Designing a minibinder against an Oceanospirillaceae cation transporter

The chemical problem at this site is a mixed surface. Leucine, methionine and isoleucine side chains lie among amides, acids and exposed backbone, so a binder has to cover the greasy parts without stranding polar groups that would otherwise face water. Our target is a cation transporter from Oceanospirillaceae, possibly just one domain of it, and our binder has 93 residues. All structures and binding changes here are computed, not measured.

The target: MTLSELKKQANNDATEVHVLANEGDLYLVQVVHDGQESLLMERDQPMRFRSLAECSQTLASVGVKSGFMVQALPYDEMINTIDSEPHCDRLPINFH

The starting binder: SDFVDEFIDAHRRAVEGKGSEYDIAEESNRILEREARRTGDPAETLRRVLRRIDLPEEEKRELERLIERNKHRSNILDQVGFGIFNAYVNLNQ

Backbone model:
């Protein structure tokens, strides 16, 4: 999904935005639309953000006001899960 | 007097609409990075902010859990610093 396509979906209740937080200074954006997951793309490559402030500004610029930050560590998740619910790795955030 | 005063002052400016929220978030991250580099302890840098910033205790507990989860990650200041900024701006609008 491109940024232009995301702009068209920004007010759609069926669209949910996840910021994927990994180790290092690399954030990706996952868009969940109609139960389908896709990455935010630019010229056929995942858009990469070096800070949450940069990511937030970009998402806000196309009308996305809120979403979740998701920390994806699959086998750390399997071994060291502390929360009672699997989706508790999702931190609600607002975009500015 | 210290970096915590600088950090909290930046956040108050964001709440008061005095400047770009993006620029203030970036300034806030630089303040944290400077102190964390000085002391070599990013997690404690964030905890010193949490002890003094005006947030509900429930929010502070959630941010402390985020510190513990990320204390060995290179992006801890960005994640938790932005989390503090987000919580403060949202609760004090």
């Amino acid at each position: 999904m491109t940024l232009s396509e995301l702009k068209k979906q920004a007010n759609n209740d069926a669209t949910e935005v996840h910021v994927l937080a990994n180790e290092g200074d690399l954030y990706l954006v996952q868009v969940v639309h109609d139960g389908q997951e896709s990455l935010l793309m630019e010229r056929d490559q995942p858009m990469r953000f070096r800070s949450l402030a940069e990511c937030s500004q970009t998402l806000a610029s196309v009308g996305v006001k809120s979403g979740f930050m998701v920390q994806a560590l699959p086998y750390d998740e399997m071994i060291n899960t502390i929360d009672s619910e699997p989706h508790c790795d999702r931190l609600p955030i607002n975009f500015h | 007097s210290d970096f915590v005063d600088e950090f909290i002052d930046a956040h108050r400016r964001a709440v008061e609409g005095k400047g770009s929220e993006y620029d203030i978030a970036e300034e806030s991250n630089r303040i944290l990075e400077r102190e964390a580099r000085r002391t070599g302890d990013p997690a404690e840098t964030l905890r010193r902010v949490l002890r003094r910033i005006d947030l509900p205790e429930e929010e502070k507990r959630e941010l402390e859990r985020l510190i513990e989860r990320n204390k060995h990650r290179s992006n801890i200041l960005d994640q938790v610093g932005f989390g503090i900024f987000n919580a403060y701006v949202n609760l004090n609008q």

Round 1. We begin with Y22W, E26R and N70Y. The binder's Tyr22 rests against the target's Ala53 and Gln57, while its Glu26 and Asn70 only graze the surface. The variant shows greatly reduced predicted binding, so we keep the starting design. No reliable pose emerges. Three larger side chains may crowd the interface, but we cannot single one out.

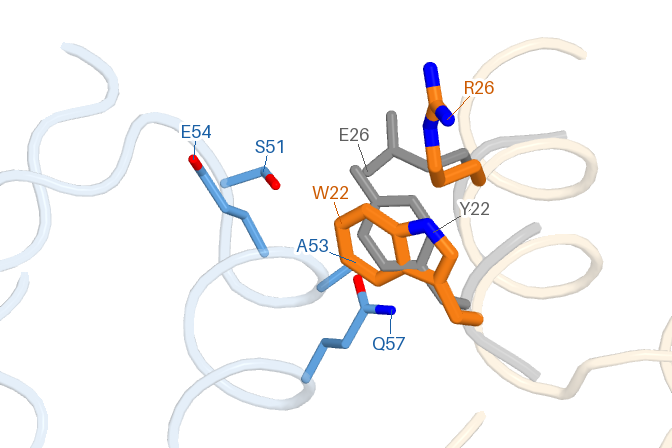
Y22W and E26R by the target's Ser51, Ala53 and Gln57, with old side chains gray, new ones orange and target residues blue. In every panel, a dashed line is a polar contact in that particular model; some don't hold up in repeat predictions, and the text doesn't count them.

Round 2. Next come Y22L, F82L and N86F. Besides Tyr22, these replace Phe82, which lies against the target's Leu52, Ala53 and Ser56, and Asn86, which hydrogen-bonds to the backbone of its Asn94. As far as predicted binding goes, the set is highly detrimental. The pose is uncertain; losing two rings and a hydrogen-bonding amide may remove too much support.

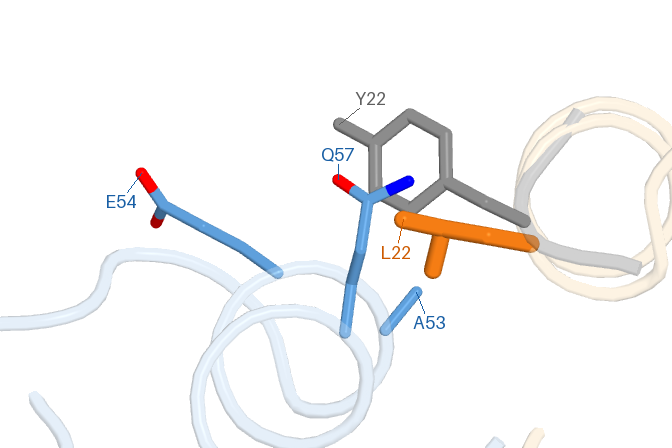
Y22L, laid onto the earlier design's pose, near the target's Ala53, Glu54 and Gln57.

Round 3. Now we try L66A, R73Q and S74G. Arg73 leans on the target's Glu23, while Leu66 and Ser74 make only glancing contact. Predicted affinity worsens. The binder cannot be placed with confidence, though shorter side chains and a floppier loop could both contribute.

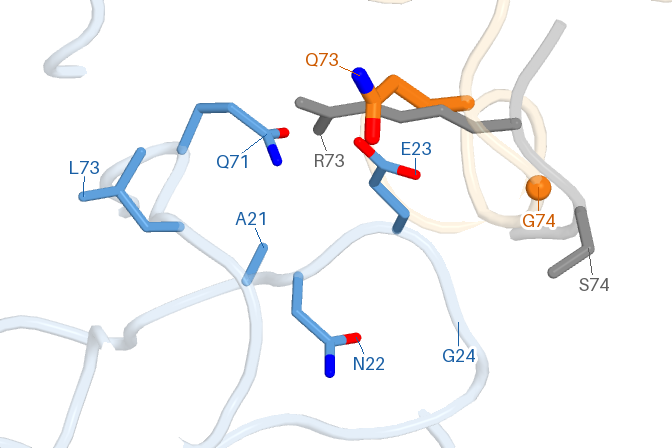
R73Q and S74G near the target's Asn22, Glu23 and Gly24.

Round 4. F85N replaces a ring that just brushes the target's His96. The predicted consequence for complex formation is essentially no difference, and the edit is not kept. Asn85 finds no lasting partner, suggesting that this position contributes little.

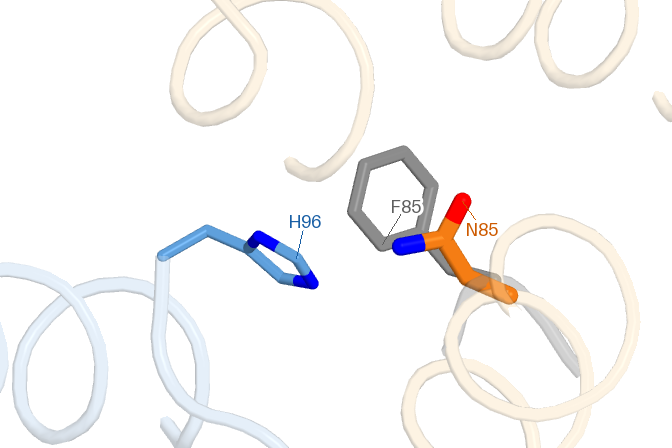
F85N beside the target's His96.

Round 5. Y22V, L66E and N90S alter Tyr22, the lightly touching Leu66, and Asn90, which hydrogen-bonds to the target's Asn94. The variant shows reduced predicted binding. Without a dependable pose, we can only suspect the lost ring, the shortened polar reach, or an acid placed near the target's greasy Met69 and Leu91.

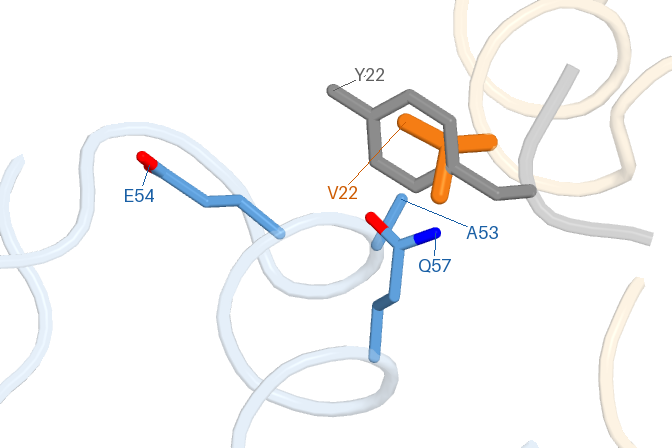
Y22V near the target's Ala53, Glu54 and Gln57.

Round 6. Y22M and S74G come with D78H. Asp78 touches the target's Ser51 and hydrogen-bonds to both its Tyr27 and the backbone of its Leu52. For predicted binding, the combination is severely detrimental. No trustworthy pose is found. Histidine probably cannot reproduce the carboxylate's two bonds, though the other edits may share the blame.

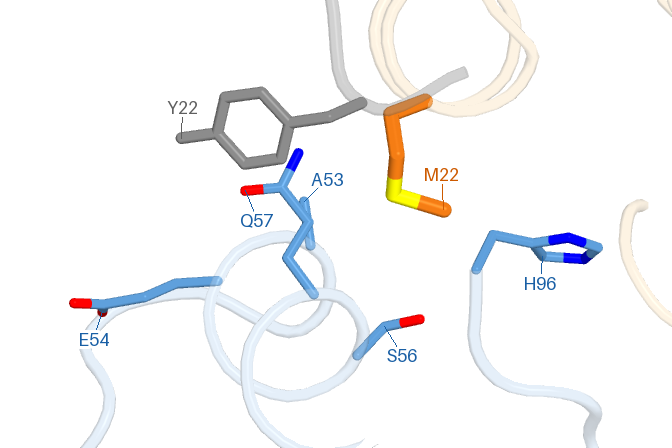
Y22M near the target's Ala53, Ser56, Gln57 and His96.

Round 7. R69E reverses the charge of a residue resting on the target's Gln71. Predicted affinity is roughly maintained, and we stay with the starting design. Glu69 sits near the target's like-charged Asp89, apparently at little cost, perhaps because water screens the pair.

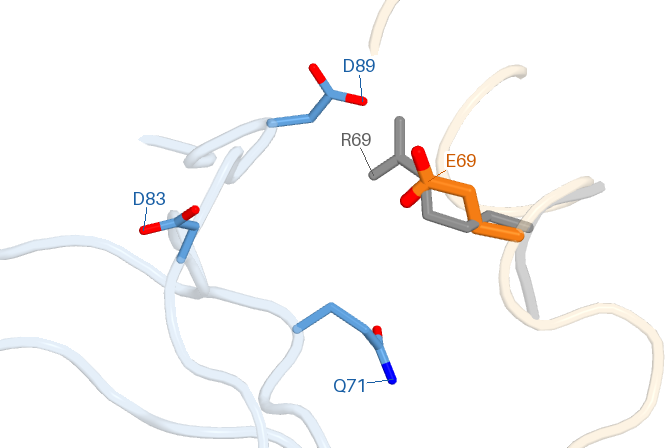
R69E with the target's Gln71, Asp83 and Asp89.

Round 8. E21Y replaces a glutamate that touches and hydrogen-bonds to the target's last residue, His96. The predicted consequence is a large gain, making this the best design so far. Tyr21 lies against His96 without that hydrogen bond, and the binder's Arg73 gains bonds to the backbone of the target's Ala21 and Asn22. A broad ring plausibly suits the flat histidine better than a flexible acid does.

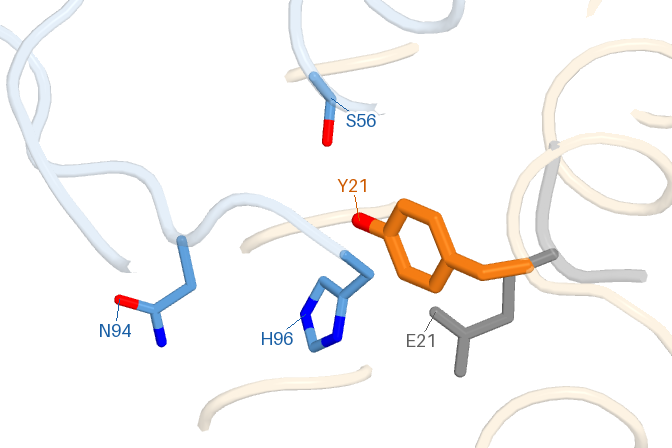
E21Y with the target's Ser56, Asn94 and His96.

Round 9. We combine D78E, Q79M and G83L. Asp78 holds its two hydrogen bonds; Gln79 touches the target's Ala21, Tyr27 and Met69 and bonds to its Gln71; Gly83 scarcely reaches its Leu91. The variant shows improved predicted binding, and all three edits carry forward. Glu78 preserves both bonds, Met79 lies on the target's Tyr27 and Met69, and Leu83 reaches its Leu52 and Met69. Covering this greasy patch probably outweighs the polar contacts lost, though no edit earns the credit alone.

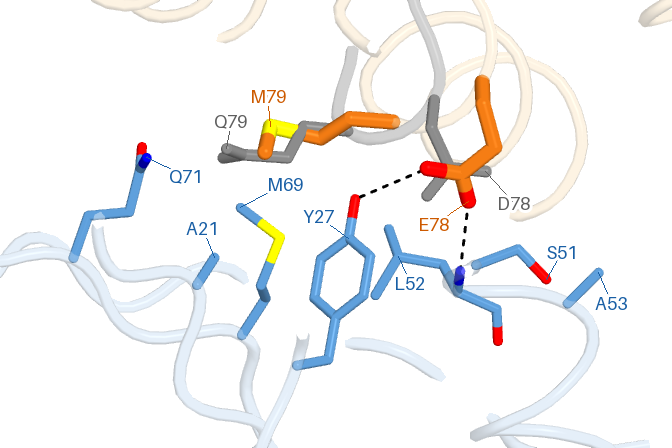
D78E and Q79M with the target's Tyr27, Ser51, Leu52 and Met69.

Round 10. N86S shortens the residue bonded to the backbone of the target's Asn94. As far as predicted binding goes, it is detrimental. Serine keeps that bond, but the binder's Asn90 loses one to the target's His96. The longer amide may help position the target's tail.

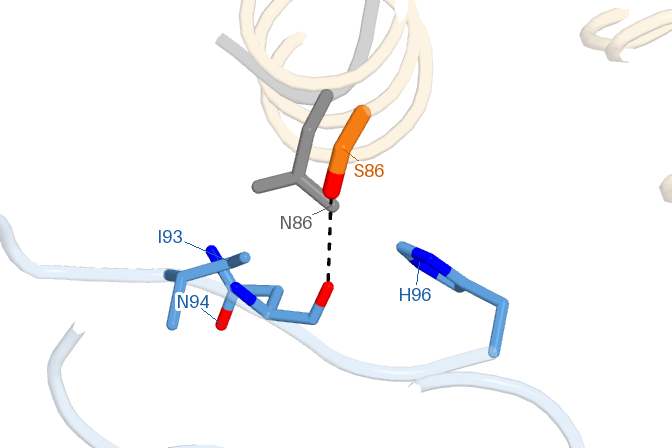
N86S with the target's Ile93, Asn94 and His96.

Round 11. Here we make Y22H, N70D and Q93K. Tyr22 now spans the target's Ala53, Ser56, Gln57 and His96, hydrogen-bonding to the serine and to the histidine's backbone. Asn70 bonds to the target's Gln71, and Gln93 grazes its His96. Predicted affinity worsens sharply. His22 retains only the Ala53 and Gln57 contacts, Asp70 touches Gln71 without bonding, and Lys93 has no steady partner. The lost hydrogen bonds are a likely cause.

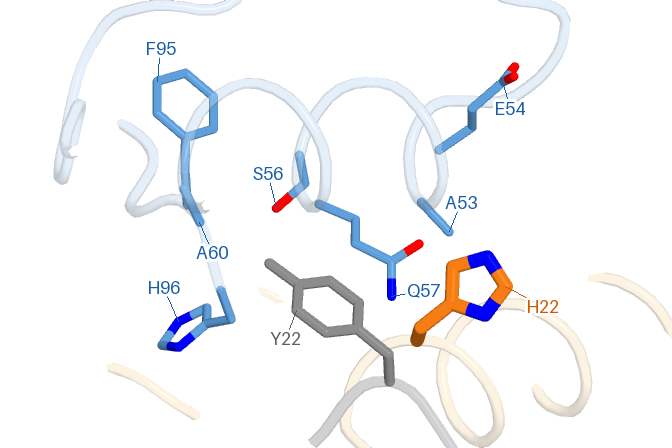
Y22H with the target's Ala53, Ser56, Gln57 and His96.

Round 12. The edits are L66I, N75D and M79I. Leu66 rests on the target's Leu91, Asn75 touches its Asp25 and bonds to its Tyr27, and Met79 covers its Tyr27 and Met69. The predicted consequence is a large loss. Ile66 and Asp75 keep the Leu91 contact and the Tyr27 bond, but Ile79 only skims the patch, and the binder's Glu78 loses its own bond to Tyr27. Branched isoleucine may lack methionine's reach, and another acid may be unwelcome near the target's Asp25.

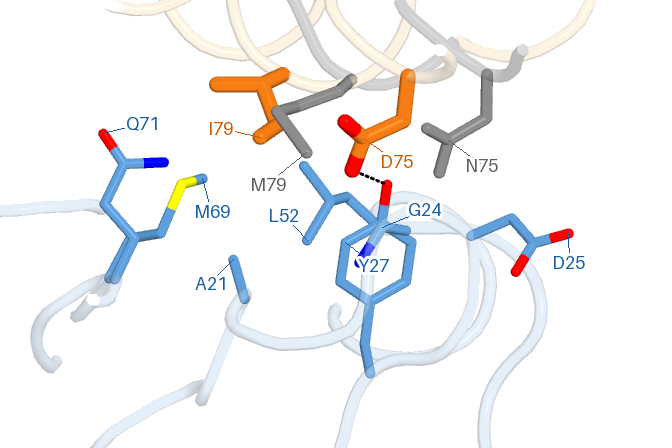
M79I and N75D with the target's Gly24, Asp25, Tyr27 and Met69.

Round 13. E78P replaces the acid that bridges the target's Tyr27 and Leu52 backbone. The variant shows much weaker predicted binding. Proline makes neither hydrogen bond and hardly touches either residue. This lone edit suggests that those bonds matter, although proline may also distort the helix.

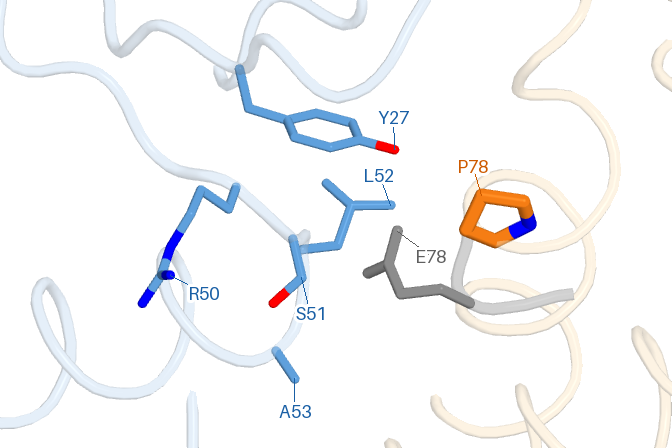
E78P with the target's Tyr27, Ser51 and Leu52.

Round 14. N86Y puts a ring in place of the amide bonded to the backbone of the target's Asn94. For predicted binding, it is strongly detrimental. No convincing pose remains. Taken with serine, this suggests a snug polar site where both size and bonding count.

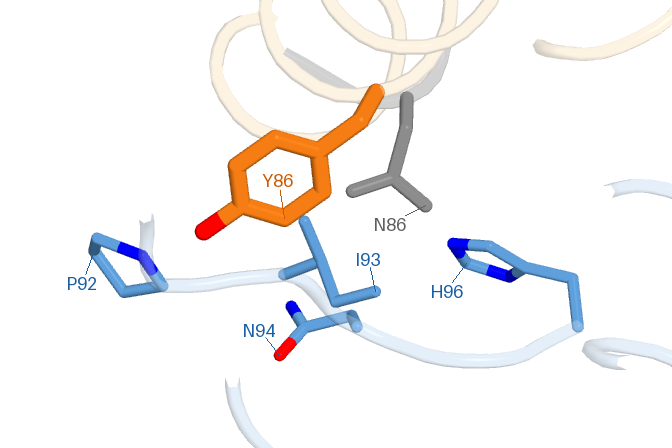
N86Y near the target's Ile93, Asn94 and His96.

Round 15. N29H, E59K and F85M change three residues with no steady hold on the target. Predicted affinity improves, and the variant becomes the best design so far. None of the replacements makes a lasting contact either, so the contacts do not explain the gain.

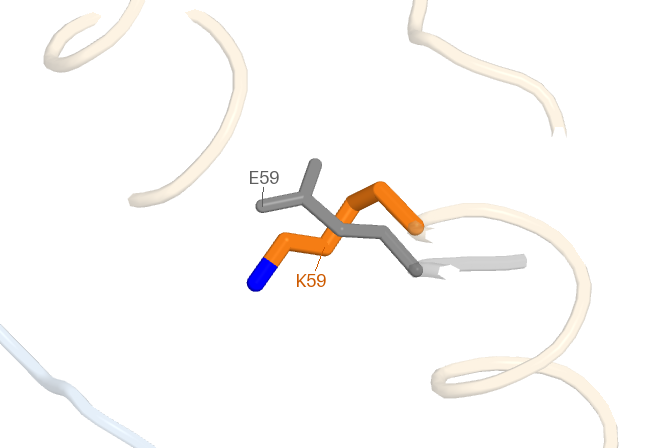
E59K, with no target residue close enough to be drawn.

Round 16. We try Y21V, S74P and N90E. Tyr21 lies on the target's His96, Ser74 bonds to its Asp25, and Asn90 both touches and bonds to its Asn94. The predicted consequence is a loss. Val21 still meets His96 and Glu90 keeps its bond, but Pro74 loses hold of Asp25. That missing bond and the smaller surface at position 21 are plausible causes.

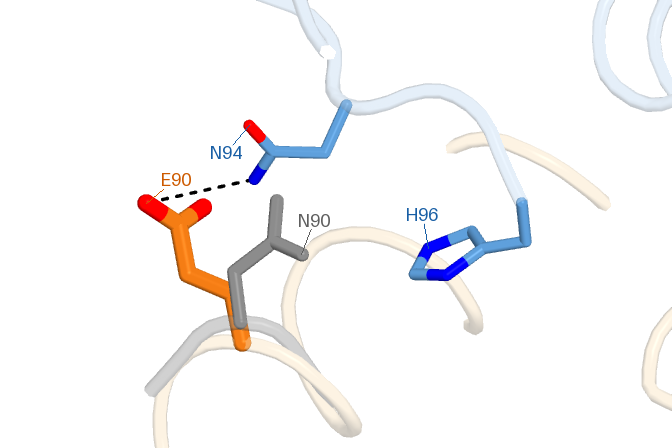
N90E with the target's Asn94 and His96.

Round 17. Y21M, E26M and S74E revisit the ring on the target's His96 and the serine bonded to its Asp25, along with Glu26, which skims its Ser51 and Ala53. The variant shows reduced predicted binding. Met21 still touches His96 and Met26 remains marginal, while Glu74 puts one negative charge beside another. Trading a hydrogen bond for repulsion probably hurts, as may losing the ring.

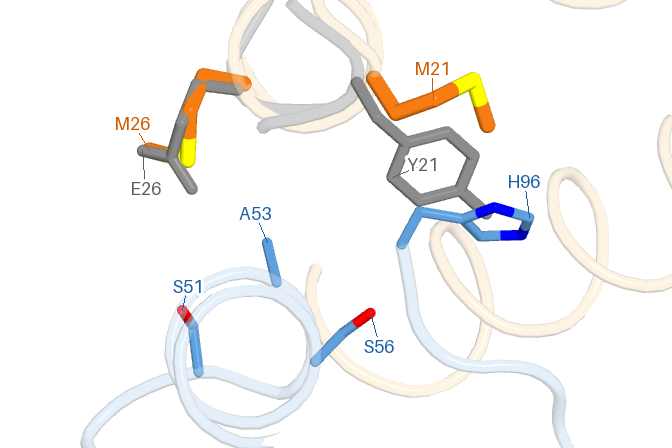
Y21M and E26M with the target's Ser51, Ala53 and His96.

Round 18. E78D and L83G restore two starting residues, joined by V89L. Glu78 holds its two bonds, Leu83 nestles among the target's Leu52, Met69, Leu91 and Ile93, and Val89 grazes its His96. As far as predicted binding goes, the set is detrimental. Asp78 and Leu89 match their predecessors' contacts, but Gly83 leaves the patch uncovered, and the binder's Met79 slips off the target's Tyr27. The missing leucine is the likeliest cause.

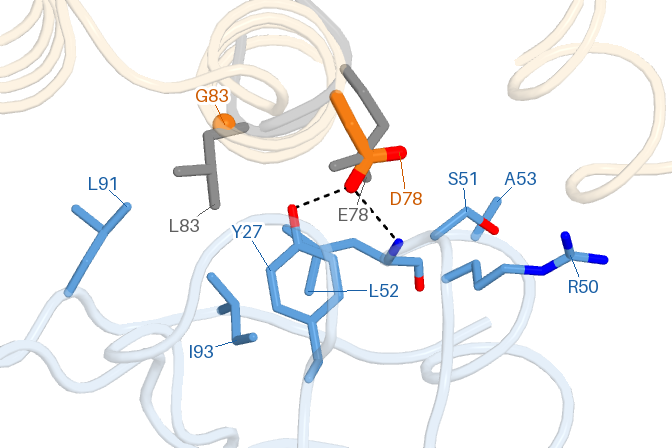
E78D and L83G with the target's Tyr27, Leu52, Leu91 and Ile93.

Round 19. E26M, N70H and Q93H replace two glancing contacts and Asn70's hydrogen bond to the target's Gln71. Predicted affinity worsens. Met26 settles on the target's Ala53, His70 bonds to its Asp89 instead of Gln71, and His93 finds no steady partner. The binder's Arg73, Ser74 and Asn75 lose contacts with the target's Gly24 and Asp25, which may outweigh the gains.

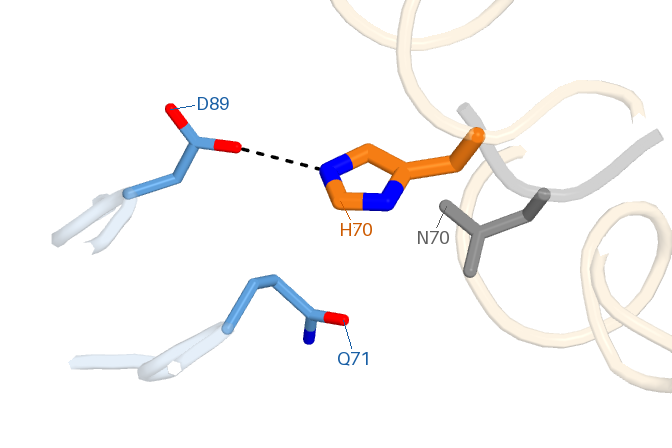
N70H with the target's Gln71 and Asp89.

The best design overall comes from round 15 and carries E21Y, N29H, E59K, D78E, Q79M, G83L and F85M. Its interface is predicted with confidence, and its predicted binding is far better than at the start.

The final binder: SDFVDEFIDAHRRAVEGKGSYYDIAEESHRILEREARRTGDPAETLRRVLRRIDLPEEKKRELERLIERNKHRSNILEMVGFLIMNAYVNLNQ

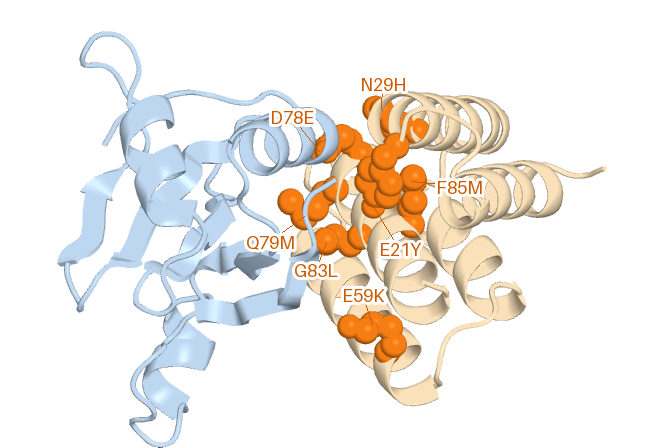
The final complex, with the target pale blue, the binder pale orange and side chains that differ from the start as orange spheres.

So what does this target want? The predictions favor a hydrophobic core of binder residues Met79, Phe82 and Leu83, covering the target's Tyr27, Leu52, Met69, Leu91 and Ile93. Beside it belongs an acid at binder position 78, aspartate or glutamate, bonding to the target's Tyr27 and Leu52 backbone.

They also favor two binder tyrosines: Tyr21 against the target's His96, and Tyr22 against the helix bearing its Ala53 and Gln57. Every variant lacking Tyr22 fares worse, although each carries other edits. Around the rim, the binder's Asn86 and Asn90 hold the target's Asn94, Asn70 meets its Gln71, and Arg73, Ser74 and Asn75 grip its Asn22 to Tyr27 stretch.

The predictions disfavor proline at binder position 78 and either serine or a bulky ring at 86. More tentatively, they argue against glycine at 83, isoleucine at 79, and acids at 74 or 75 beside the target's Asp25.